Engineer: The target is a YwgA family protein from Bacillaceae: MLNDHLNVMALFSMSGEVVGRKKLQKMVYIAKHLGFPFNERYHFHRYGPYSDELTVRLEELCNLGFLEEYEEDKGHYAQYRYILSSRGEDFLKMYRSPLSVYGPLCNSLNTQSSRFLELLSTIIYFEGLEKRKRDDKIRQLKKKQNYTELDFKEAYTYLKELEQHKPTVM

The starting binder is a nanobody, numbered sequentially along its chain: EVQLVESGGGLVQAGGSLGLSCSASGLTIRYQIMGWYRQAPGKQREFVARIGVLGRTTYADTVKGRFTISRDNAKNTVYLQMNSLKPEDTAVYYCSSFALDTDAYWGQGTLVTVSS

A model of the two together, with the target as the first chain:
């Protein structure tokens, strides 16, 4: 309980408000890939990398009063906004965490669009495939997103930049 | 293929009660935020109730205190108990399943008619 909850709280403390459950799922997945000590397990869902454990963790944090959740009705679905509560910030301060080194990463990820992070997370998920096969598979699986060659170039450039500046905690 | 199938709609007199159910197939609801929406003739679809993965509930102000959403993960089913029904509750009621903001599943709807 404690470490997993503190990790998610730390992400929000460093990122600020996160708009969208899709964006949040991708941010956590990418951060985990780059060394943030998230333990939540990911599976490939029709929506890309997704963690049921993170979904449960978010509701646990809301129930404890550490995370604030705001719902905005978009007609056919609800868009959620998440921000660490003042109680959550106070609780996090009681536990010294070495996670501050991930602040630039969390902030950078939060500036990206949900669509871009979906591409990036999917590239990471299929990193075991040769690049040509990987890109073709992503285009097939994500046809509705209409990812262009420029989208892929931007994603690989950004990923390389993130990996070159990967924080080292241990 | 994911399907959400609502049932339990019908005609009921004002002040009465009605229970709706939504059975899911092709999808386990265990890790889904589940909800009910409704659409009256000539109006936009509106939120009614939502239940989170740990049972955290939210209700529209117009139904709060009268409607109760619940889930049975073992039966892969979500329920909406509607009490103290009013004519303005007349609508087609839709079950919904959310994993992510933009990719919701919807049922075909079940008609509830409340007569005065």
């Amino acid at each position: 309980m404690l470490n997993d909850h503190l990790n998610v709280m730390a992400l929000f403390s460093m990122s600020g408000e996160v708009v969208g459950r899709k964006k949040l799922q991708k941010m956590v997945y990418i951060a985990k890939h780059l060394g943030f000590p998230f333990n939540e397990r990911y599976h490939f869902h029709r929506y890309g990398p997704y963690s049921d454990e993170l979904t449960v963790r978010l509701e646990e944090l809301c129930n404890l009063g550490f995370l604030e959740e705001y719902e905005e009705d978009k007609g056919h679905y609800a868009q959620y906004r998440y921000i660490l509560s003042s109680r959550g910030e106070d609780f996090l301060k009681m536990y010294r965490s070495p996670l501050s080194v991930y602040g630039p990463l969390c902030n950078s990820l939060n500036t990206q669009s949900s669509r871009f992070l979906e591409l990036l997370s999917t590239i990471i998920y299929f990193e075991g495939l040769e690049k040509r096969k990987r890109d073709d598979k992503i285009r097939q699986l994500k046809k509705k997103q209409n990812y262009t060659e420029l989208d892929f170039k931007e994603a690989y450039t950004y990923l390389k930049e993130l990996e070159q500046h990967k924080p080292t905690v241990m | 293929e994911v399907q959400l199938v609502e049932s339990g709609g019908g005609l009921v007199q004002a002040g009465g009660s009605l229970g709706l159910s939504c059975s899911a197939s092709g999808l386990t609801i265990r890790y889904q935020i589940m909800g009910w929406y409704r659409q009256a003739p000539g109006k936009q679809r509106e939120f009614v109730a939502r239940i989170g993965v740990l049972g955290r509930t939210t209700y529209a102000d117009t139904v709060k205190g009268r409607f109760t959403i619940s889930r049975d993960n073992a039966k892969n089913t979500v329920y909406l108990q509607m009490n103290s029904l009013k004519p303005e509750d007349t609508a087609v009621y839709y079950c919904s399943s959310f994993a992510l903001d933009t990719d919701a599943y919807w049922g075909q709807g079940t008609l509830v008619t409340v007569s005065s």

Where does it sit?

Analyst: The target's site spans helices bearing Arg21, Lys22, Asp52, Val56 and Glu59, strands bearing Glu71 and Tyr80, and loops bearing Arg46, Tyr47, Tyr50 and Tyr77. Every structure and binding outcome here is a computed prediction rather than a measurement.

Engineer: The first round pairs p.Thr58Lys in CDR2 with p.Thr102Asp in CDR3. True or false: this variant binds less tightly than the starting design.

Analyst: False; it is predicted to bind more tightly. Binder Thr58 only grazes target Glu71, whereas lysine forms a salt bridge with it. Binder position 102 trades packing on target Tyr77 for a bridge to target Lys22, and binder Asp103 gains one to target Arg46. Charge pairing probably helps, though neither change can be credited alone. Both carry forward into the best design so far.

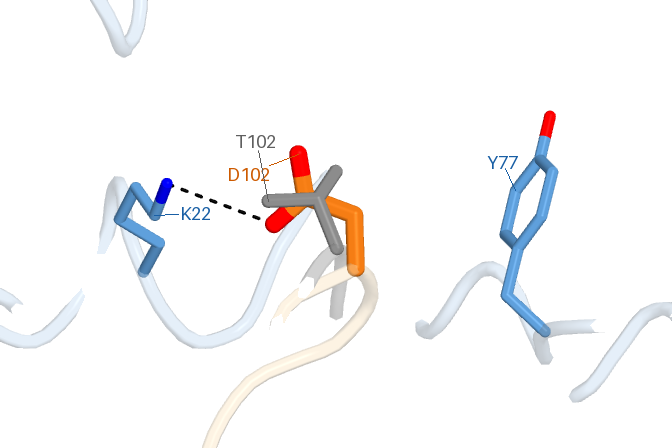
p.Thr102Asp beside target Lys22 and Tyr77, with the old side chain gray, the new one orange and target residues blue. Throughout, dashed lines are the polar contacts of just the one model drawn; the text follows the consensus of the predictions, so the two can differ.

Engineer: Is complex formation favoured or disfavoured by p.Tyr31Arg in CDR1?

Analyst: Strongly disfavoured, in the prediction. The binder's tyrosine packs on target Asp52 and Val56. Arginine bridges to Asp52 but leaves Val56, and binder Asp103 loses its bridge to target Arg46. The new charge pair apparently cannot replace the ring's packing.

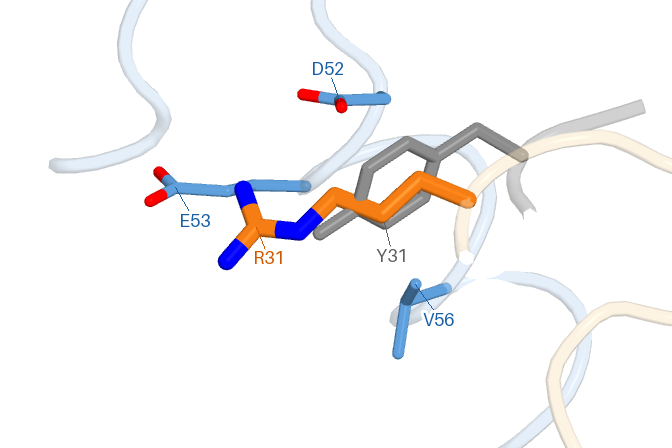
p.Tyr31Arg with target Asp52, Glu53 and Val56.

Engineer: Describe how p.Ala99Ile with p.Asp101Lys, both in CDR3, binds compared with the best design so far.

Analyst: Far more weakly, by prediction, with no reliable placement on the target. Binder Ala99 normally rests against target Tyr47 and Tyr50, and binder Asp101 hydrogen-bonds to the backbone of target Arg21. Added bulk or reversed charge could be responsible.

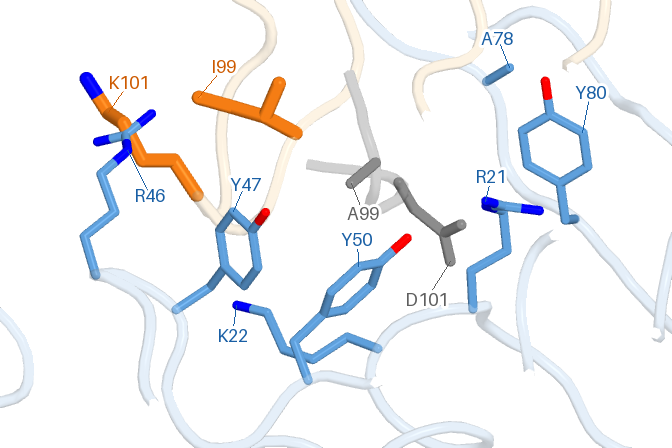
p.Ala99Ile and p.Asp101Lys laid onto the earlier pose, near target Arg21, Lys22, Tyr47 and Tyr50.

Engineer: Is p.Asp101Lys alone an upgrade?

Analyst: No, a large predicted downgrade, again without a dependable pose. The binder's aspartate nestles against target Gly20 and Arg21, where its carboxylate can accept a backbone hydrogen bond. Lysine cannot, and it brings positive charge to a basic patch.

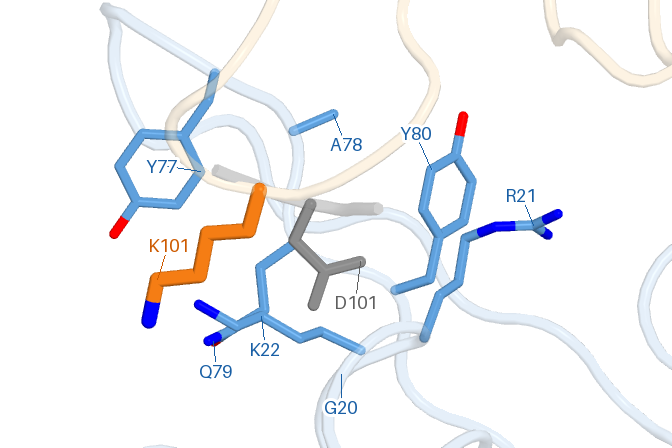
p.Asp101Lys with target Gly20, Arg21, Lys22 and Tyr80.

Engineer: Does p.Tyr31Arg combined with p.Asp101Lys reduce affinity?

Analyst: Yes, predicted affinity falls sharply, and the docking is uncertain. Each change is damaging alone, and neither rescues the other.

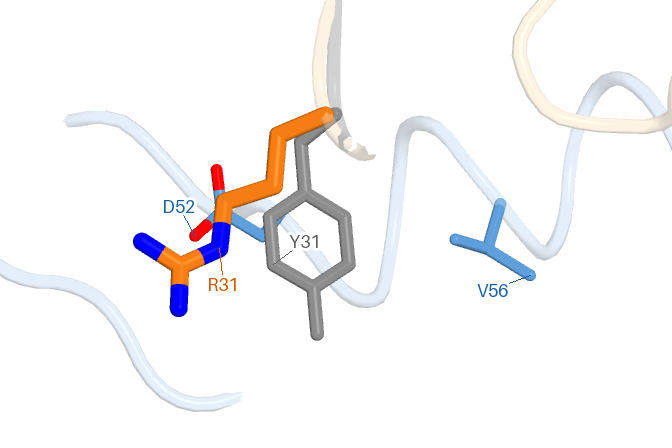
p.Tyr31Arg laid onto the earlier pose, beside target Asp52 and Val56.

Engineer: Estimate whether p.Tyr31Val improves, impairs or maintains binding.

Analyst: It likely impairs it. Valine still touches target Asp52 but misses Val56, and the binder's CDR2 loses contacts with target Thr55, Val56 and Glu59. A hydrophobic side chain seems insufficient without tyrosine's reach.

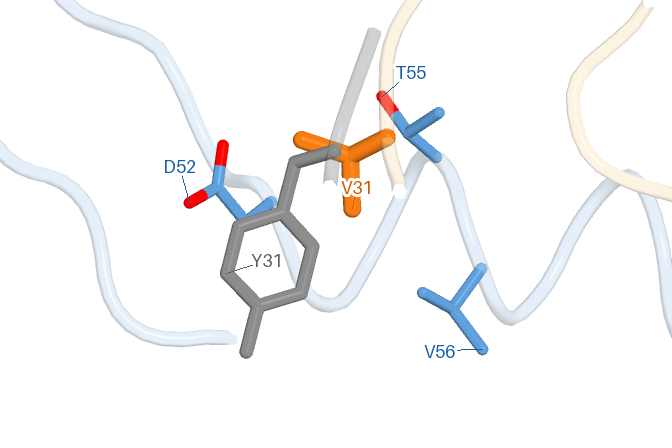
p.Tyr31Val with target Asp52, Thr55 and Val56.

Engineer: True or false: p.Asp101Thr binds less tightly than the best design so far.

Analyst: True, much less tightly in the model, with no trustworthy pose. Threonine is small and neutral, so lysine's length and positive charge cannot be the whole explanation. The carboxylate beside target Arg21 probably matters in itself.

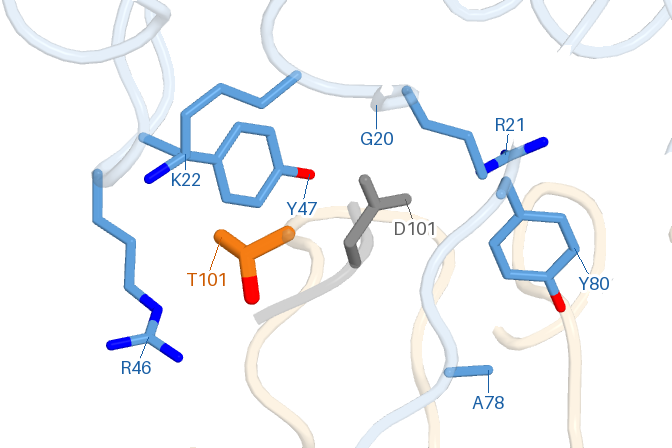
p.Asp101Thr laid onto the earlier pose, near target Gly20, Arg21 and Lys22.

Engineer: Do p.Thr28Ser and p.Tyr31Arg together, in CDR1, favour or disfavour the complex?

Analyst: They are predicted to disfavour it heavily. Binder position 28 makes no lasting contact as either residue. Binder Arg31 touches target Asp52, now without a salt bridge, and again leaves target Val56 uncovered, which fits its result alone.

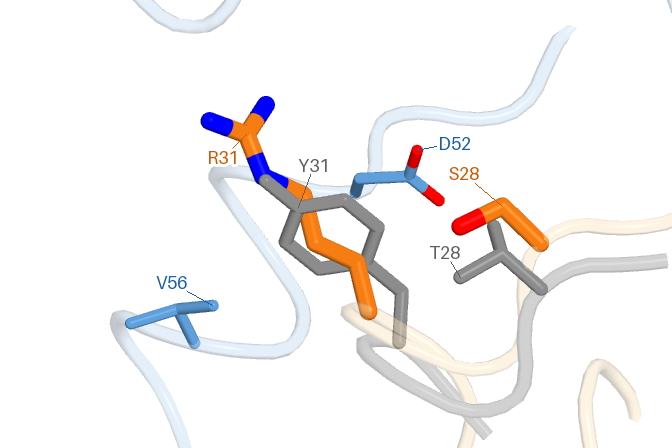
p.Thr28Ser and p.Tyr31Arg with target Asp52 and Val56.

Engineer: How does p.Gly52Lys in CDR2, paired with p.Asp101Lys, compare?

Analyst: Modelled binding is far weaker, and no convincing pose emerges. Binder Gly52 only brushes target Glu59. Losing binder Asp101 is enough to explain the result, so this says little about position 52.

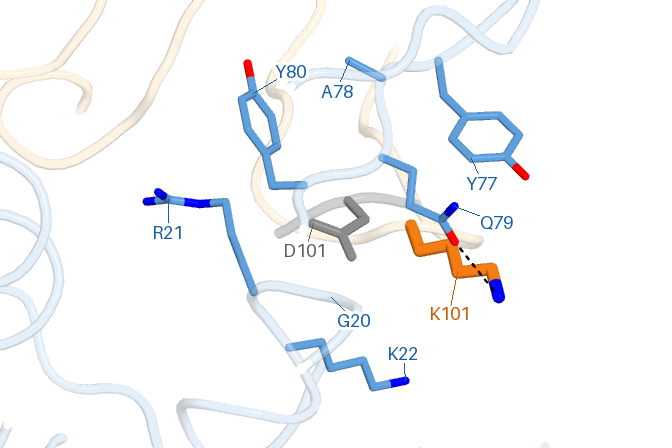
p.Asp101Lys with target Gly20, Arg21, Lys22 and Tyr80.

Engineer: Is p.Leu54Ile in CDR2 with p.Asp101Tyr an upgrade?

Analyst: No, a steep predicted downgrade, with the binder's position unresolved. Binder Leu54 normally packs on target Val56, Glu59 and Glu60. Earlier rounds make the missing aspartate the likelier cause, but isoleucine may contribute.

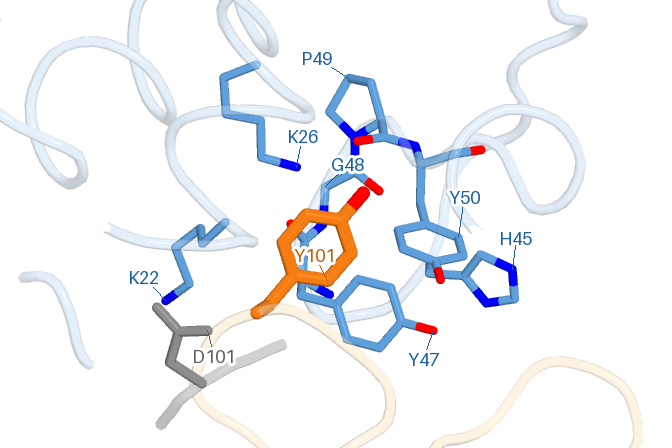
p.Asp101Tyr laid onto the earlier pose, near target Lys22, Tyr47 and Tyr50.

Engineer: Does p.Gly52Lys alone reduce affinity?

Analyst: No, predicted affinity stays about level. Lysine adds packing on target Glu59 and Tyr80 and a bridge to target Glu69. However, binder Val53 slips off target Thr55 and Val56, and binder Gly55 loses its backbone bond to target Glu59. Gains and losses seem to cancel, and glycine stays.

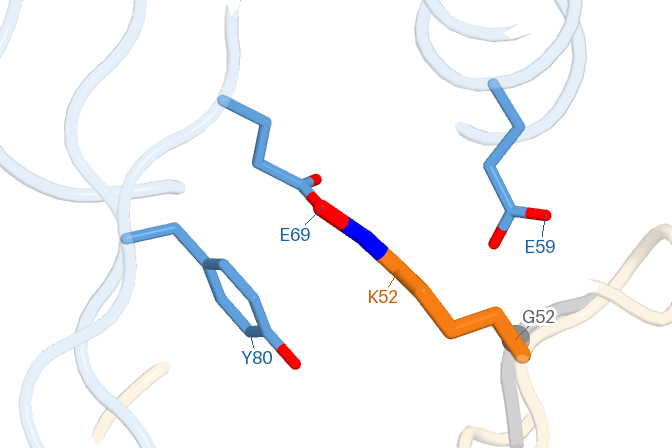
p.Gly52Lys with target Glu59, Glu69 and Tyr80.

Engineer: Would p.Arg50Lys with p.Leu54Thr, both in CDR2, improve, impair or maintain binding?

Analyst: They likely impair it severely. Binder Lys50 keeps arginine's links to target Glu71 and Tyr80 but drops the bridge to Asp73. Binder Thr54 hydrogen-bonds to target Glu59 and Asn63, yet gives up leucine's packing on Val56 and Glu60. Binder Gly55 and Arg56 also lose their backbone bonds to target Glu59. Either change could be the cause.

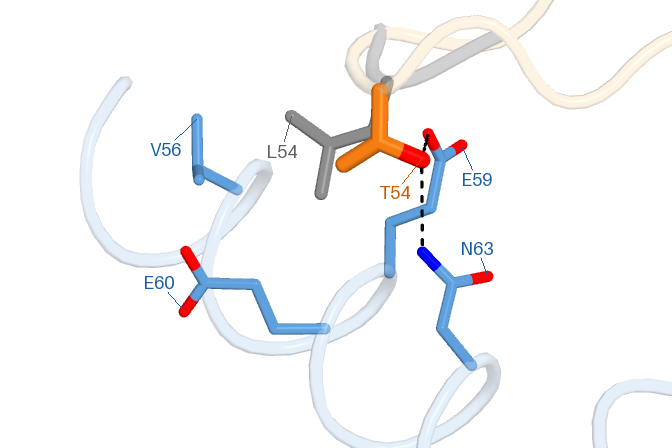
p.Leu54Thr with target Val56, Glu59, Glu60 and Asn63.

Engineer: True or false: p.Arg56Trp in CDR2 with p.Ala104Asp in CDR3 weakens binding.

Analyst: True, the predicted loss is large, and no pose is credible. Binder Arg56 normally lies against target Glu59 and Cys62, while binder Ala104 hardly reaches target Arg46. Tryptophan may suit that acidic stretch poorly, but the two effects cannot be separated.

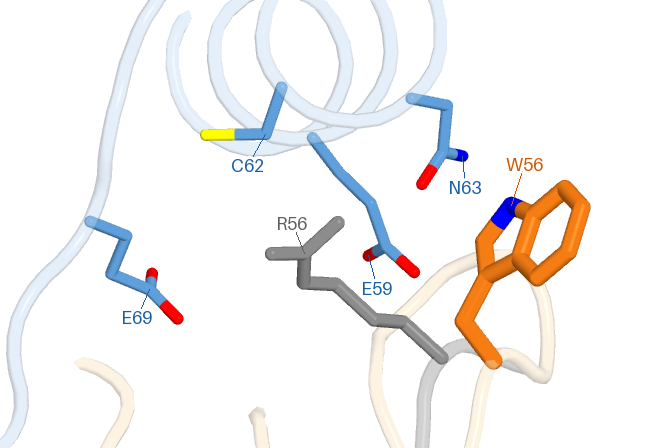
p.Arg56Trp with target Glu59, Cys62, Asn63 and Glu69.

Engineer: Is the complex favoured or disfavoured by p.Tyr31Asn with p.Ala99Leu?

Analyst: Disfavoured, as modelled. Binder Asn31 keeps target Asp52 but loses Val56. Binder Leu99 still packs on target Tyr47 and Tyr50 but lacks alanine's backbone bond to Arg21, and binder Asp103 loses target Arg46. Both changes may share the cost.

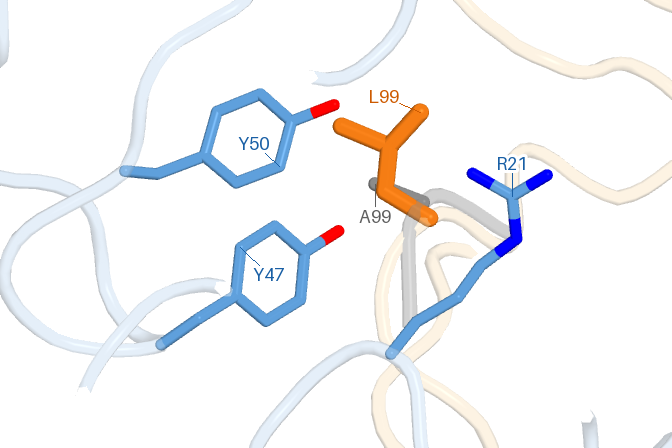
p.Ala99Leu with target Arg21, Tyr47 and Tyr50.

Engineer: Describe how p.Asp103Trp in CDR3 compares with the best design so far.

Analyst: It is expected to bind more weakly. The binder's aspartate bridges to target Arg46 and packs on Tyr47. Tryptophan instead packs on target His76, with a bond between their backbones, while binder Ile33 and Ala99 lose contacts with target Arg21. The new packing apparently does not repay those losses.

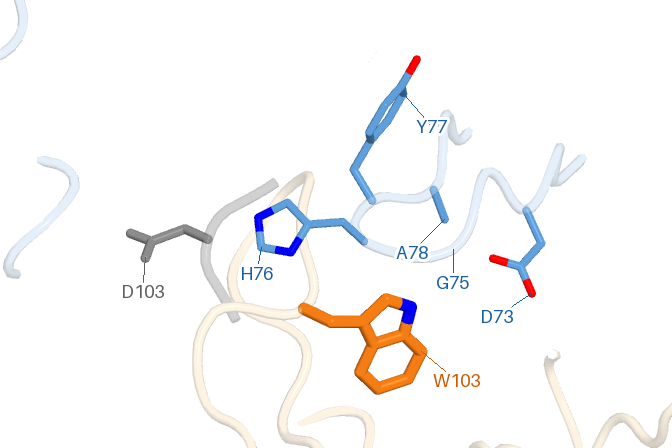
p.Asp103Trp near target His76 and Tyr77, with the old binder laid onto the new pose.

Engineer: Is p.Ala104Gln an upgrade?

Analyst: Yes, a predicted upgrade, and it joins the best design so far. Alanine skims target Arg46 and glutamine only skims target Tyr77 and Ala78, so direct contact explains little. Binder Asp101 gains a hydrogen bond to the backbone of target Tyr80, suggesting that the loop settles differently.

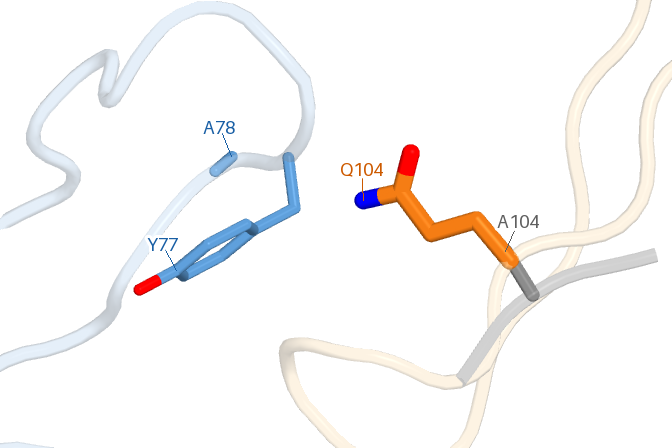
p.Ala104Gln with target Tyr77 and Ala78.

Engineer: With that glutamine in place, does p.Tyr31Arg reduce affinity?

Analyst: Yes, the computed drop is large. Arginine again bridges to target Asp52 and abandons Val56. Nothing else shifts notably, which strengthens the case for tyrosine's packing.

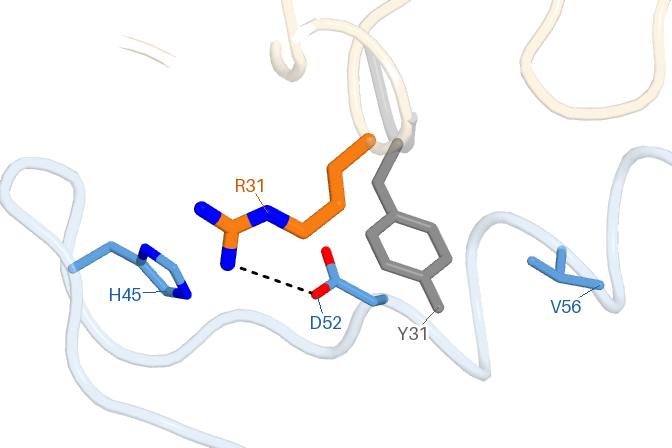
p.Tyr31Arg with target His45, Asp52 and Val56.

Engineer: Which design comes out best overall?

Analyst: The one carrying p.Thr58Lys, p.Thr102Asp and p.Ala104Gln: EVQLVESGGGLVQAGGSLGLSCSASGLTIRYQIMGWYRQAPGKQREFVARIGVLGRTKYADTVKGRFTISRDNAKNTVYLQMNSLKPEDTAVYYCSSFALDDDQYWGQGTLVTVSS

It is predicted to bind far better than the start, with moderate confidence in the interface.

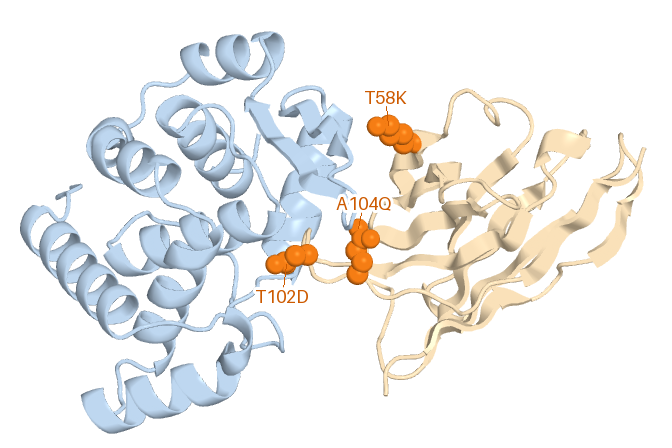
The final complex, with the target pale blue, the binder pale orange and side chains that differ from the start as orange spheres.

Engineer: What does this target want from a binder?

Analyst: The predictions favour an acidic CDR3 facing the target's basic patch. Binder Asp101 matters most, bonding to the backbone of target Arg21, Lys22 and Tyr80, while binder Asp102 and Asp103 pair with target Lys22 and Arg46. Binder Ala99 and Leu100 pack on target Tyr47 and Tyr50, and Gln104 seems to help indirectly.

They also favour binder Tyr31, Val53 and Leu54 covering target Val56, with the CDR2 backbone bonded to target Glu59. Binder Arg50 pairs with target Glu71, and binder Arg56 lies along target Glu59 to Asn63. Binder Lys58 is retained, though its bridge does not persist in the final model.

The predictions argue against replacing binder Asp101 or Tyr31, against tryptophan at binder position 103, and against gaining a salt bridge at the expense of existing packing and backbone bonds.